Mutating an antibody Fv against an archaeal signal recognition particle protein

The surface that the binder covers on its target, the signal recognition particle 19 kDa protein of an unclassified Candidatus Bathyarchaeota, consists mainly of two helices and a loop. VH lies over a helix of mixed charge and the loop after it, and VL over a lysine-rich helix. All structures here are computed, and every statement about binding comes from prediction rather than measurement.

Target sequence: MMLASNSKSIMPTNRGRIMHKKDKIILWPIYFDAAKTRGQGRRVPKTLAVPSPRIDELKEAVERLGLKYEMLLEASYPKTPWLKTGALLIDRNEKKNDLVKKVAKQLLKLREKFSSK

Starting design: VH: EVQLQESGPSLVKPSQTLSLTCSVTGDSVTSDAWSWIRKFPGNKLEYMGYILSSGKTYYHPSLKSRISITRDTSKNQHYLQLSSVTTEDTATYYCANLQGDYWGEGTLVTVSA VL: DIVLTQSPATLSVTPGDSVSLSCRASQSVRFFLHWYQQKSHESPRLLIKYTSELESGIPSRFSGSGSGTDFTLSINSVETEDFGMYFCQQDGYNSRTFGGGTKLEIK

A model of the two together, with the target as the first chain:
Amino acid sequence: MMLASNSKSIMPTNRGRIMHKKDKIILWPIYFDAAKTRGQGRRVPKTLAVPSPRIDELKEAVERLGLKYEMLLEASYPKTPWLKTGALLIDRNEKKNDLVKKVAKQLLKLREKFSSK
Amino acid sequence: EVQLQESGPSLVKPSQTLSLTCSVTGDSVTSDAWSWIRKFPGNKLEYMGYILSSGKTYYHPSLKSRISITRDTSKNQHYLQLSSVTTEDTATYYCANLQGDYWGEGTLVTVSA
Amino acid sequence: DIVLTQSPATLSVTPGDSVSLSCRASQSVRFFLHWYQQKSHESPRLLIKYTSELESGIPSRFSGSGSGTDFTLSINSVETEDFGMYFCQQDGYNSRTFGGGTKLEIK
């Protein structure tokens, strides 16, 4: 891993000896996509999902949560390798499911727009 | 453990610019989003604005022409500037992170001739 | 502009009483409504996030409910340490606003 926030640090990490591991968490836009099934990659209930989430929206969501992140702009979700949606690599040692829920709530908020002028 | 400490003048004259500093320890100022909140006499709170880790800012519409929130990564500080103050700006000023789980102790600023 | 209206402005109670504090939003904030406590000479303290999610270290006698525009903070069996100000705060949009507060005081 060249940089502390670089995504490469997670690739050489083995499993099994969990301890004080500094595993980074990868977040894919598809995790939050209301138009996708869980089999396709959605990881939150549709009530916490948004249609067609973008990487820039995930970026702002993570910033509002006070999390360090790296952008993997050319990354593709494994099941759709032809789609360069990008991904975020999060520098946090909490459970992935808990992080995903927090990000989902932020995305829901970001999709709401002021209507009154 | 993250700790926040406000500093700055306790007395400011009308028409001057109020400048406050929030010193952050235990985390990097670029790792979180930071807010300024004030409490008026009579226990009314106002969310003044915030700055994201990207540097993007949001300000309360009533303050938009007078407020600036900035940061200095080398000093690990973020700042509030509020121009053209009046006696109505007398309040206790707090810095906090955007999530609201870390707050400074607050600093009373009195605007008086 | 989202206005949060808290009622009552002041609530005088005896320790052991159970109370409910109201927060009403001028337009829907969905579940993005949070509750803070502020005791005399202290900084605000986050009690509840997202309407009903109790923060770590907050006693279980506190609970929150509601949705959309109508929200309630409940305190079951008020203790002497609970007296102070209570504020609701919304962040369902880019703007963030506080309610006017409810003062909980000893009768």

Numbering is sequential along each chain. Binder residues are labelled VH or VL, and unlabelled residues belong to the target. Each trial is compared with the parent sequence, the best design so far.

Trial 1 combines VH Asp32 to Tyr, at a residue resting against Gly66, with VL Ser95 to Leu, which has no stable contact. Calculations indicate that the pair disfavors complex formation. The tyrosine only grazes Gly66 and Lys68, and the binder shifts, losing contacts with Arg64 and Leu108. The ring may fit this loop poorly, although the mutations are not separated.

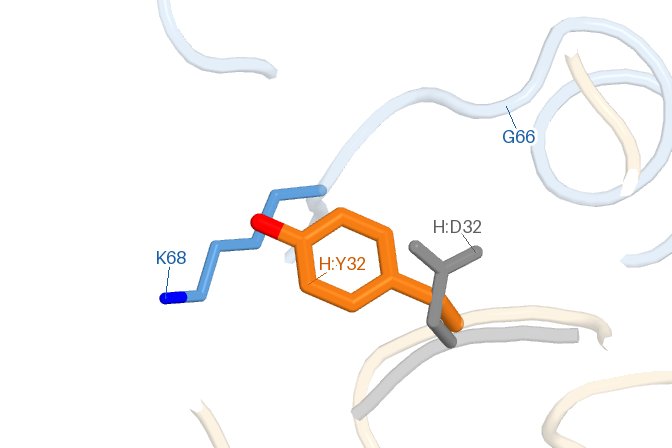
VH Asp32 to Tyr near Gly66 and Lys68, with the old binder overlaid on the new pose (old side chain gray, new orange, target blue). Throughout, dashed lines are the polar contacts of just the one model drawn; the discussion ignores those that don't recur across predictions.

Trial 2 changes VL Gly92 to Gln, where the glycine skims Lys109 and Glu112. With this mutation, the binder is predicted to bind about as strongly as before. Glutamine brushes the same residues and Phe114, probably too lightly to matter.

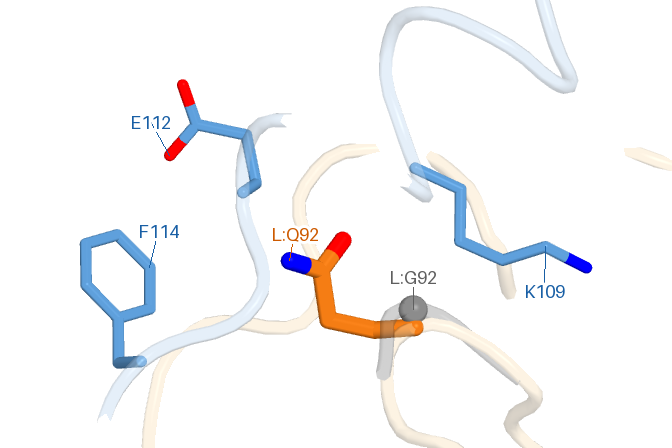
VL Gly92 to Gln near Lys109, Glu112 and Phe114.

Trial 3 pairs VL Tyr93 to Phe with VL Arg96 to Pro. The tyrosine lies against Phe114, and the arginine near Lys109. The variant is predicted to outbind the parent sequence and replaces it. Neither new residue holds a contact, but in the shifted pose VL Asp91 packs against Lys109 and VL Phe31 against Leu48. Relief of repulsion between arginine and lysine is a plausible cause, though neither mutation is tested alone.

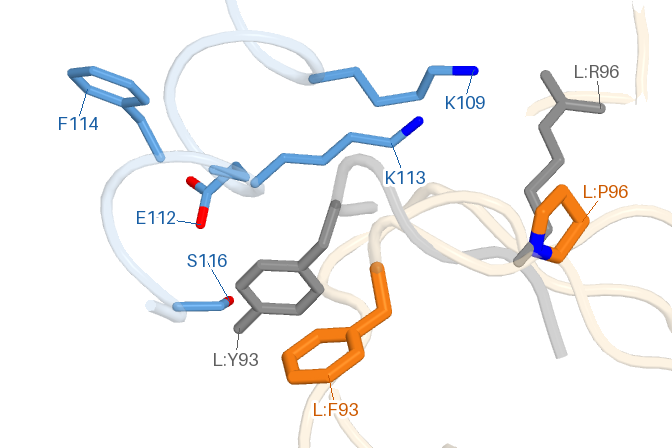
VL Tyr93 to Phe and VL Arg96 to Pro near Lys109, Glu112 and Phe114.

Trial 4 introduces VH Asp32 to Gly, VH Gln99 to Met and VL Asn94 to Gly. The aspartate meets Gly66, the glutamine touches Leu65 and hydrogen bonds to the Arg64 backbone, and the asparagine has no lasting partner. Variant and parent sequence are expected to bind about equally. Methionine keeps the Leu65 contact without the hydrogen bond, and new packing of VH Ala33 against Arg64 may offset the losses.

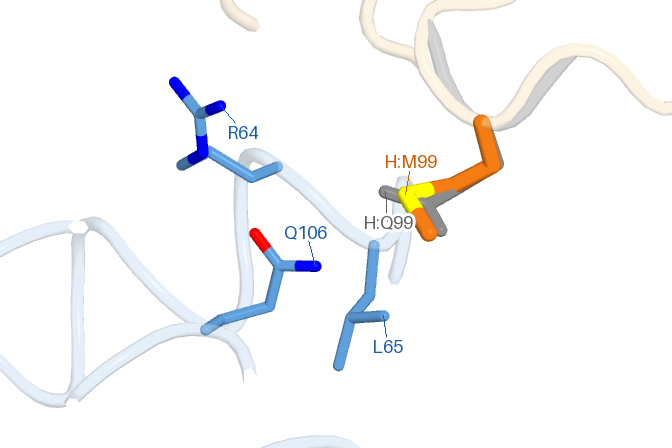
VH Gln99 to Met near Arg64, Leu65 and Gln106.

Trial 5 changes only VH Asp32 to Gln, beside Gly66. The prediction flags this variant as probably looser. Glutamine still meets Gly66, but the binder moves, bringing VH Ser53 against Glu63. The contacts do not explain the decline.

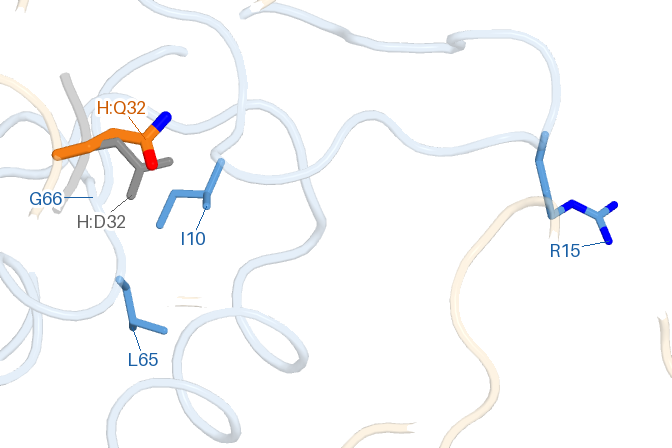
VH Asp32 to Gln near Ile10, Arg15, Leu65 and Gly66.

Trial 6 changes VL Gly92 to Leu, at the edge of Lys109 and Glu112. In the modelled complex, the variant binds more favorably, and it becomes the parent sequence. Leucine packs against both residues, and VL Phe32 regains a contact with Lys105 lost in trial 3. A nonpolar side chain probably covers the hydrocarbon stems of these charged residues better than glycine or the glutamine tried earlier.

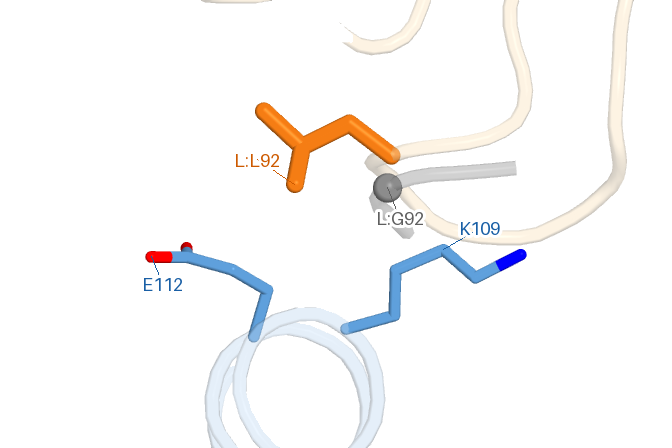
VL Gly92 to Leu near Lys109 and Glu112.

Trial 7 tests VH Asp32 to Gly alone, removing the side chain next to Gly66. Calculations indicate that this strongly disfavors complex formation. Glycine scarcely reaches Gly66, and the pose changes. Aspartate may help position the binder loop, though the neutral result in trial 4 suggests that its importance depends on the rest of the sequence.

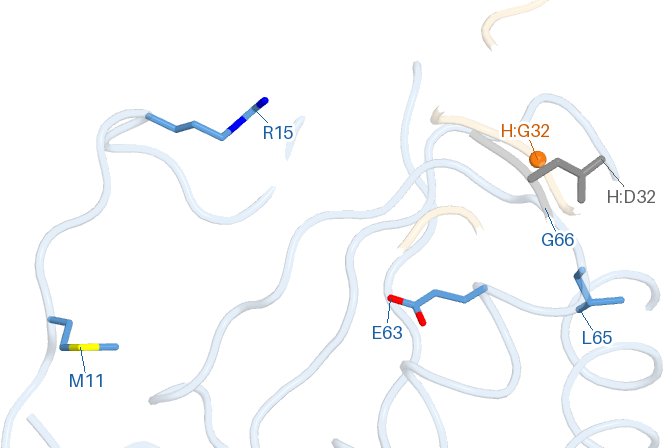
VH Asp32 to Gly near Arg15, Glu63, Leu65 and Gly66.

Trial 8 combines VH Tyr102 to Leu, VL Phe32 to Leu and VL Phe93 to Met. The first site has no stable contact, the second spans Lys105, Leu108 and Lys109, and the third now meets Glu112. So mutated, the binder is predicted to bind less strongly. The pose shifts, VL Leu32 retains only Lys109, and VL Met93 loses Glu112. Reduced aromatic coverage of the helix may be responsible.

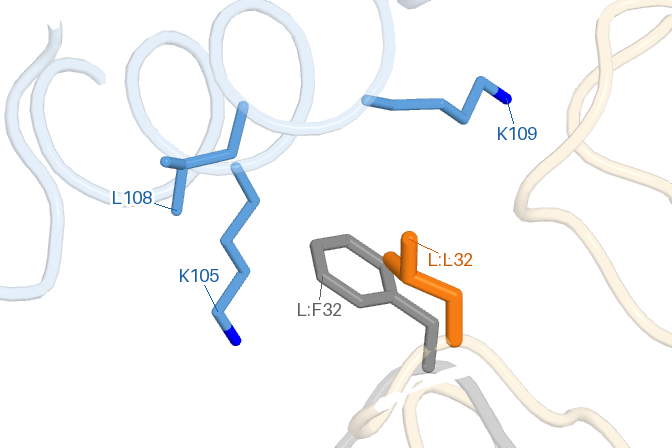
VL Phe32 to Leu near Lys105, Leu108 and Lys109.

Trial 9 changes VL Asn94 to Glu, where the asparagine grazes Ser116. The variant roughly matches the parent sequence in predicted binding. Glutamate lies against Lys113 without forming a salt bridge, which may explain the lack of gain.

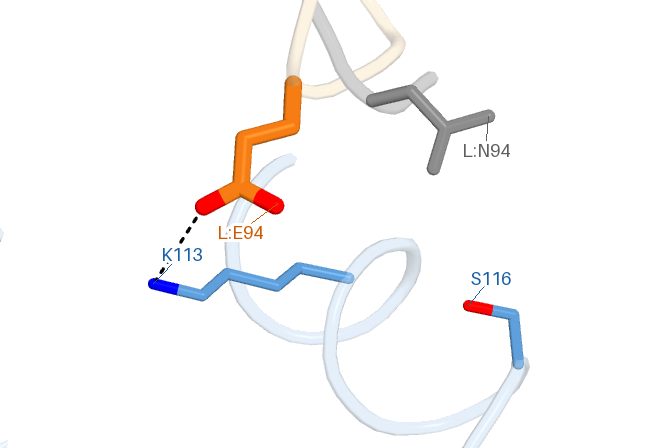
VL Asn94 to Glu near Lys113 and Ser116.

Trial 10 pairs VH Ala33 to Tyr, in light contact with Glu63 and Arg64, with VH Tyr102 to Asn, off the interface. Against the parent sequence, the variant's computed binding is far weaker. The new ring presses on Glu63 and Arg64, while the displaced binder loses the VH Asp32 contact with Gly66 and the VH Ser54 hydrogen bond to Glu63. Crowding is a likely cause, but the second mutation may contribute.

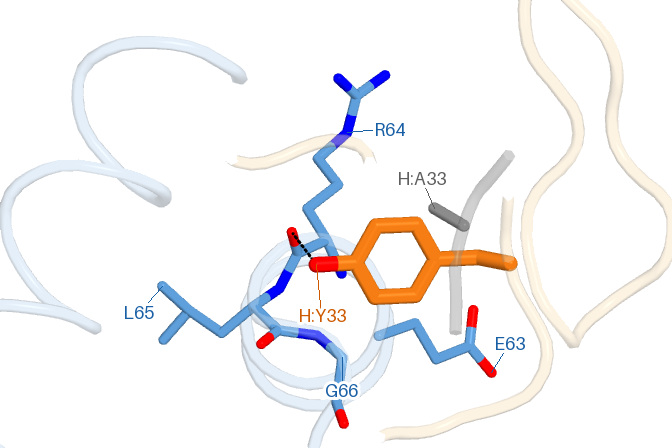
VH Ala33 to Tyr near Glu63, Arg64, Leu65 and Gly66.

Trial 11 changes VL Glu55 to Val, at a site without a regular target partner. Predicted binding is probably indistinguishable from that of the parent sequence. Valine finds no partner either, consistent with a peripheral position.

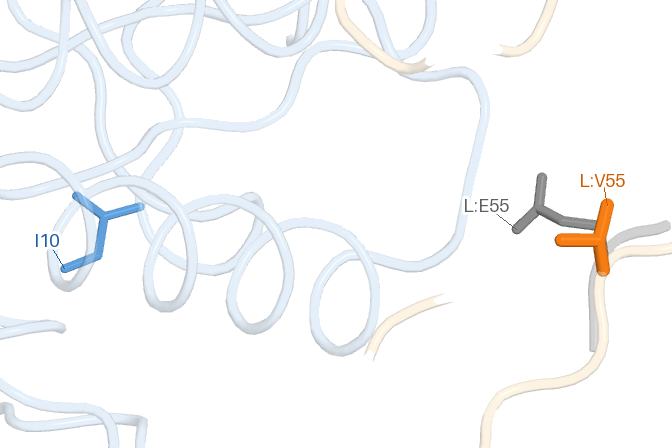
VL Glu55 to Val, shown with Ile10.

Trial 12 introduces VH Tyr58 to Phe, VH Leu98 to Lys and VL Phe93 to Leu. The tyrosine hydrogen bonds to Glu60, the leucine rests on Arg64, and the phenylalanine on Glu112. In the model, the variant binds far less favorably. It cannot be placed reliably, so its contacts are unknown. A positive charge beside Arg64 and the missing hydroxyl are both possible causes.

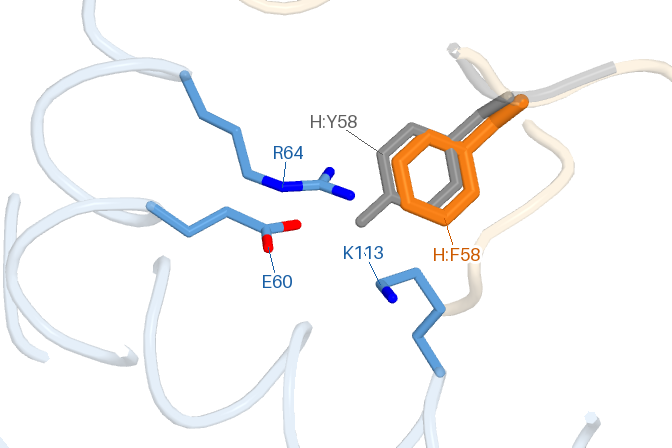
VH Tyr58 to Phe near Glu60, Arg64 and Lys113, with the variant overlaid on the earlier design's pose.

Trial 13 combines VH Thr30 to Ala, VL Asn94 to Glu and VL Ser95 to Pro. Only the asparagine reaches the target, lightly, at Ser116. Calculations indicate that the set favors complex formation, and all three mutations enter the parent sequence. The pose adjusts, and VL Glu94 forms a salt bridge with Lys113. Since glutamate alone is neutral in trial 9, the adjacent proline may orient it by restricting the loop, although a role for VH Ala30 remains possible.

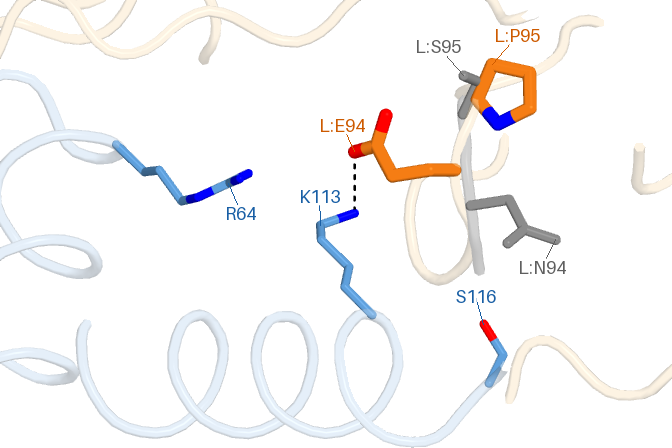
VL Asn94 to Glu and VL Ser95 to Pro near Arg64, Lys113 and Ser116.

Trial 14 pairs VH Tyr58 to Phe with VH Asp101 to Gly. The tyrosine now hydrogen bonds to both Glu60 and Arg64, while the aspartate has no stable contact. With these mutations, the binder is expected to bind less strongly. Neither replacement engages the target, and VH Lys56 sits near the like-charged Lys113. The lost hydrogen bonds probably matter, though glycine could also loosen its loop.

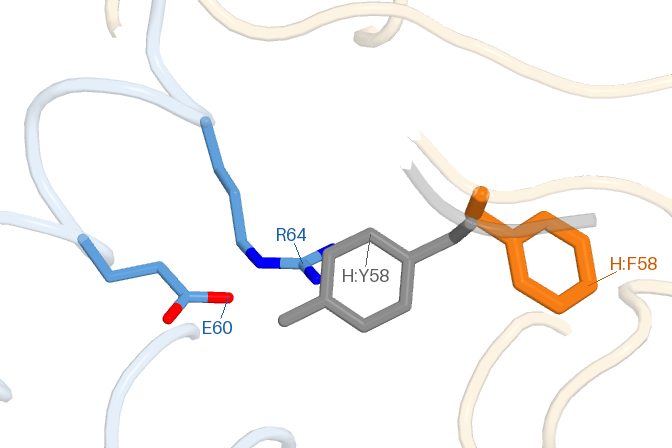
VH Tyr58 to Phe near Glu60 and Arg64.

Trial 15 combines VL Phe32 to Tyr with VL Asp91 to Ser. The ring covers Lys105, Leu108 and Lys109, and the aspartate forms a salt bridge with Lys109. The variant is predicted to underperform the parent sequence. Tyrosine hydrogen bonds to the backbone of both lysines, and the serine backbone bonds to Lys109. These bonds apparently fail to repay the lost charge pair and reduced packing.

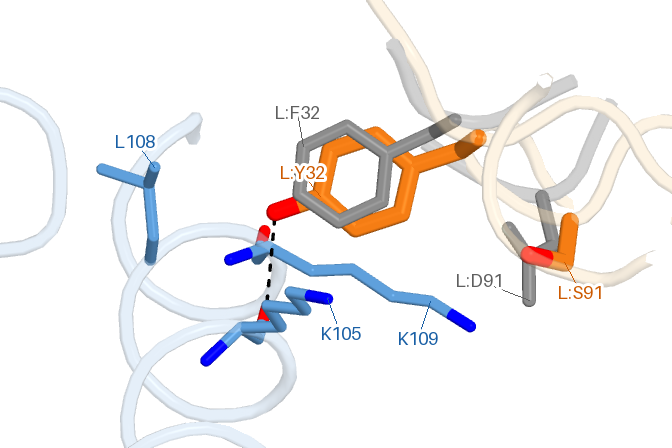
VL Phe32 to Tyr and VL Asp91 to Ser near Lys105, Leu108 and Lys109.

Trial 16 introduces VH Asp32 to His, VH Ala33 to Lys and VL Phe31 to Leu. The aspartate meets Gly66, the alanine skims Glu63, Arg64 and Gly66, and the phenylalanine covers Leu48, Lys105 and Leu108. Relative to the parent sequence, predicted binding is much weaker. Histidine makes a backbone hydrogen bond with Gly66, but the leucine hardly reaches Leu48, and the shifted binder loses the hold of VH Tyr50 on Arg64. Lysine beside Arg64 and the loss of the VL ring may both contribute.

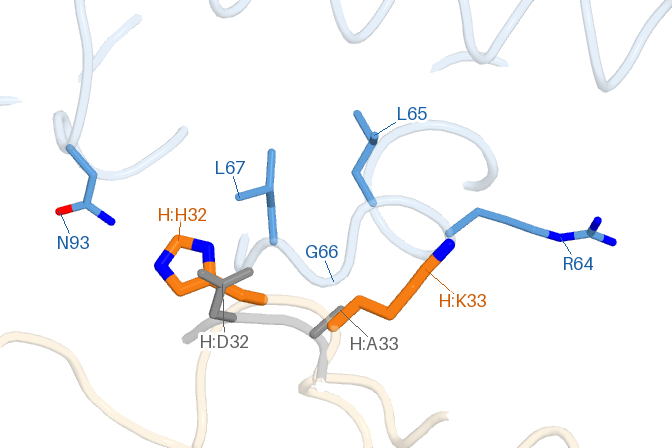
VH Asp32 to His and VH Ala33 to Lys near Arg64, Leu65 and Gly66, with the old binder overlaid on the new pose.

Trial 17 changes VL Phe93 to Thr, where the ring now only brushes Glu112 and Lys113. In the modelled complex, the variant binds about as favorably as the parent sequence, which is retained. Threonine grazes Glu112, and a new salt bridge from VL Glu94 to Arg64 may balance the lost hydrogen bond from VH Tyr58 to Glu60.

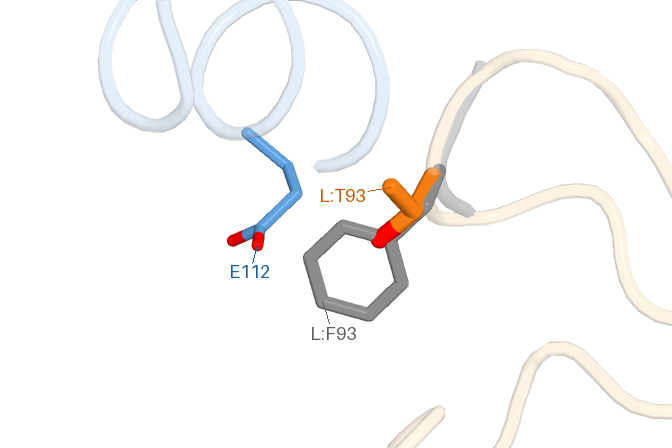
VL Phe93 to Thr near Glu112.

The best design is that of trial 13, carrying VH Thr30 to Ala and, in VL, Gly92 to Leu, Tyr93 to Phe, Asn94 to Glu, Ser95 to Pro and Arg96 to Pro. It is predicted to bind far better than the starting design, with a confidently modelled interface.

Final design: VH: EVQLQESGPSLVKPSQTLSLTCSVTGDSVASDAWSWIRKFPGNKLEYMGYILSSGKTYYHPSLKSRISITRDTSKNQHYLQLSSVTTEDTATYYCANLQGDYWGEGTLVTVSA VL: DIVLTQSPATLSVTPGDSVSLSCRASQSVRFFLHWYQQKSHESPRLLIKYTSELESGIPSRFSGSGSGTDFTLSINSVETEDFGMYFCQQDLFEPPTFGGGTKLEIK

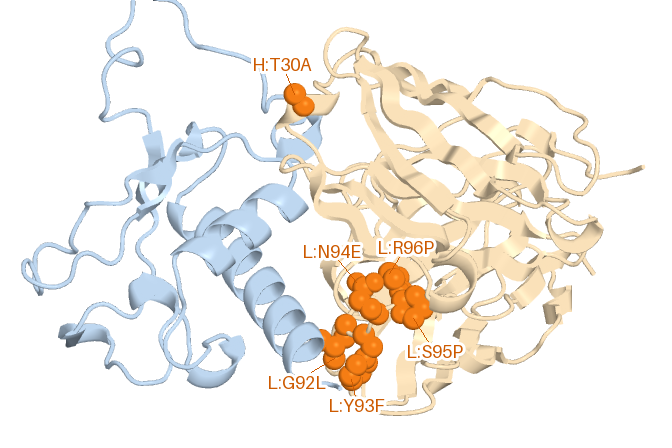
The final complex, with the target pale blue, the binder pale orange and side chains that differ from the start as orange spheres.

On the lysine-rich helix, the predictions favor acidic partners combined with nonpolar cover. VL Glu53, VL Asp91 and VL Glu94 pair with Lys105, Lys109 and Lys113, respectively, the last perhaps aided by VL Pro95. VL Phe31 and VL Phe32 spread their rings over Lys105 and Leu108, and VL Leu92 covers Lys109 and Glu112. VL positions 55 and 93 appear more tolerant.

On the other helix, the predictions favor hydrogen-bonding tyrosines at VH 50 and 58 and leucines at VH 52 and 98 around Arg64, with VH Lys56 facing Glu60 and VH Ser54 facing Glu63. Near Gly66, they favor keeping VH Asp32 and a small residue at VH 33. Largely on the evidence of combined mutations, they disfavor bulk against this loop, positive charge beside Arg64 or Lys109, and trading aromatic packing or salt bridges for backbone hydrogen bonds.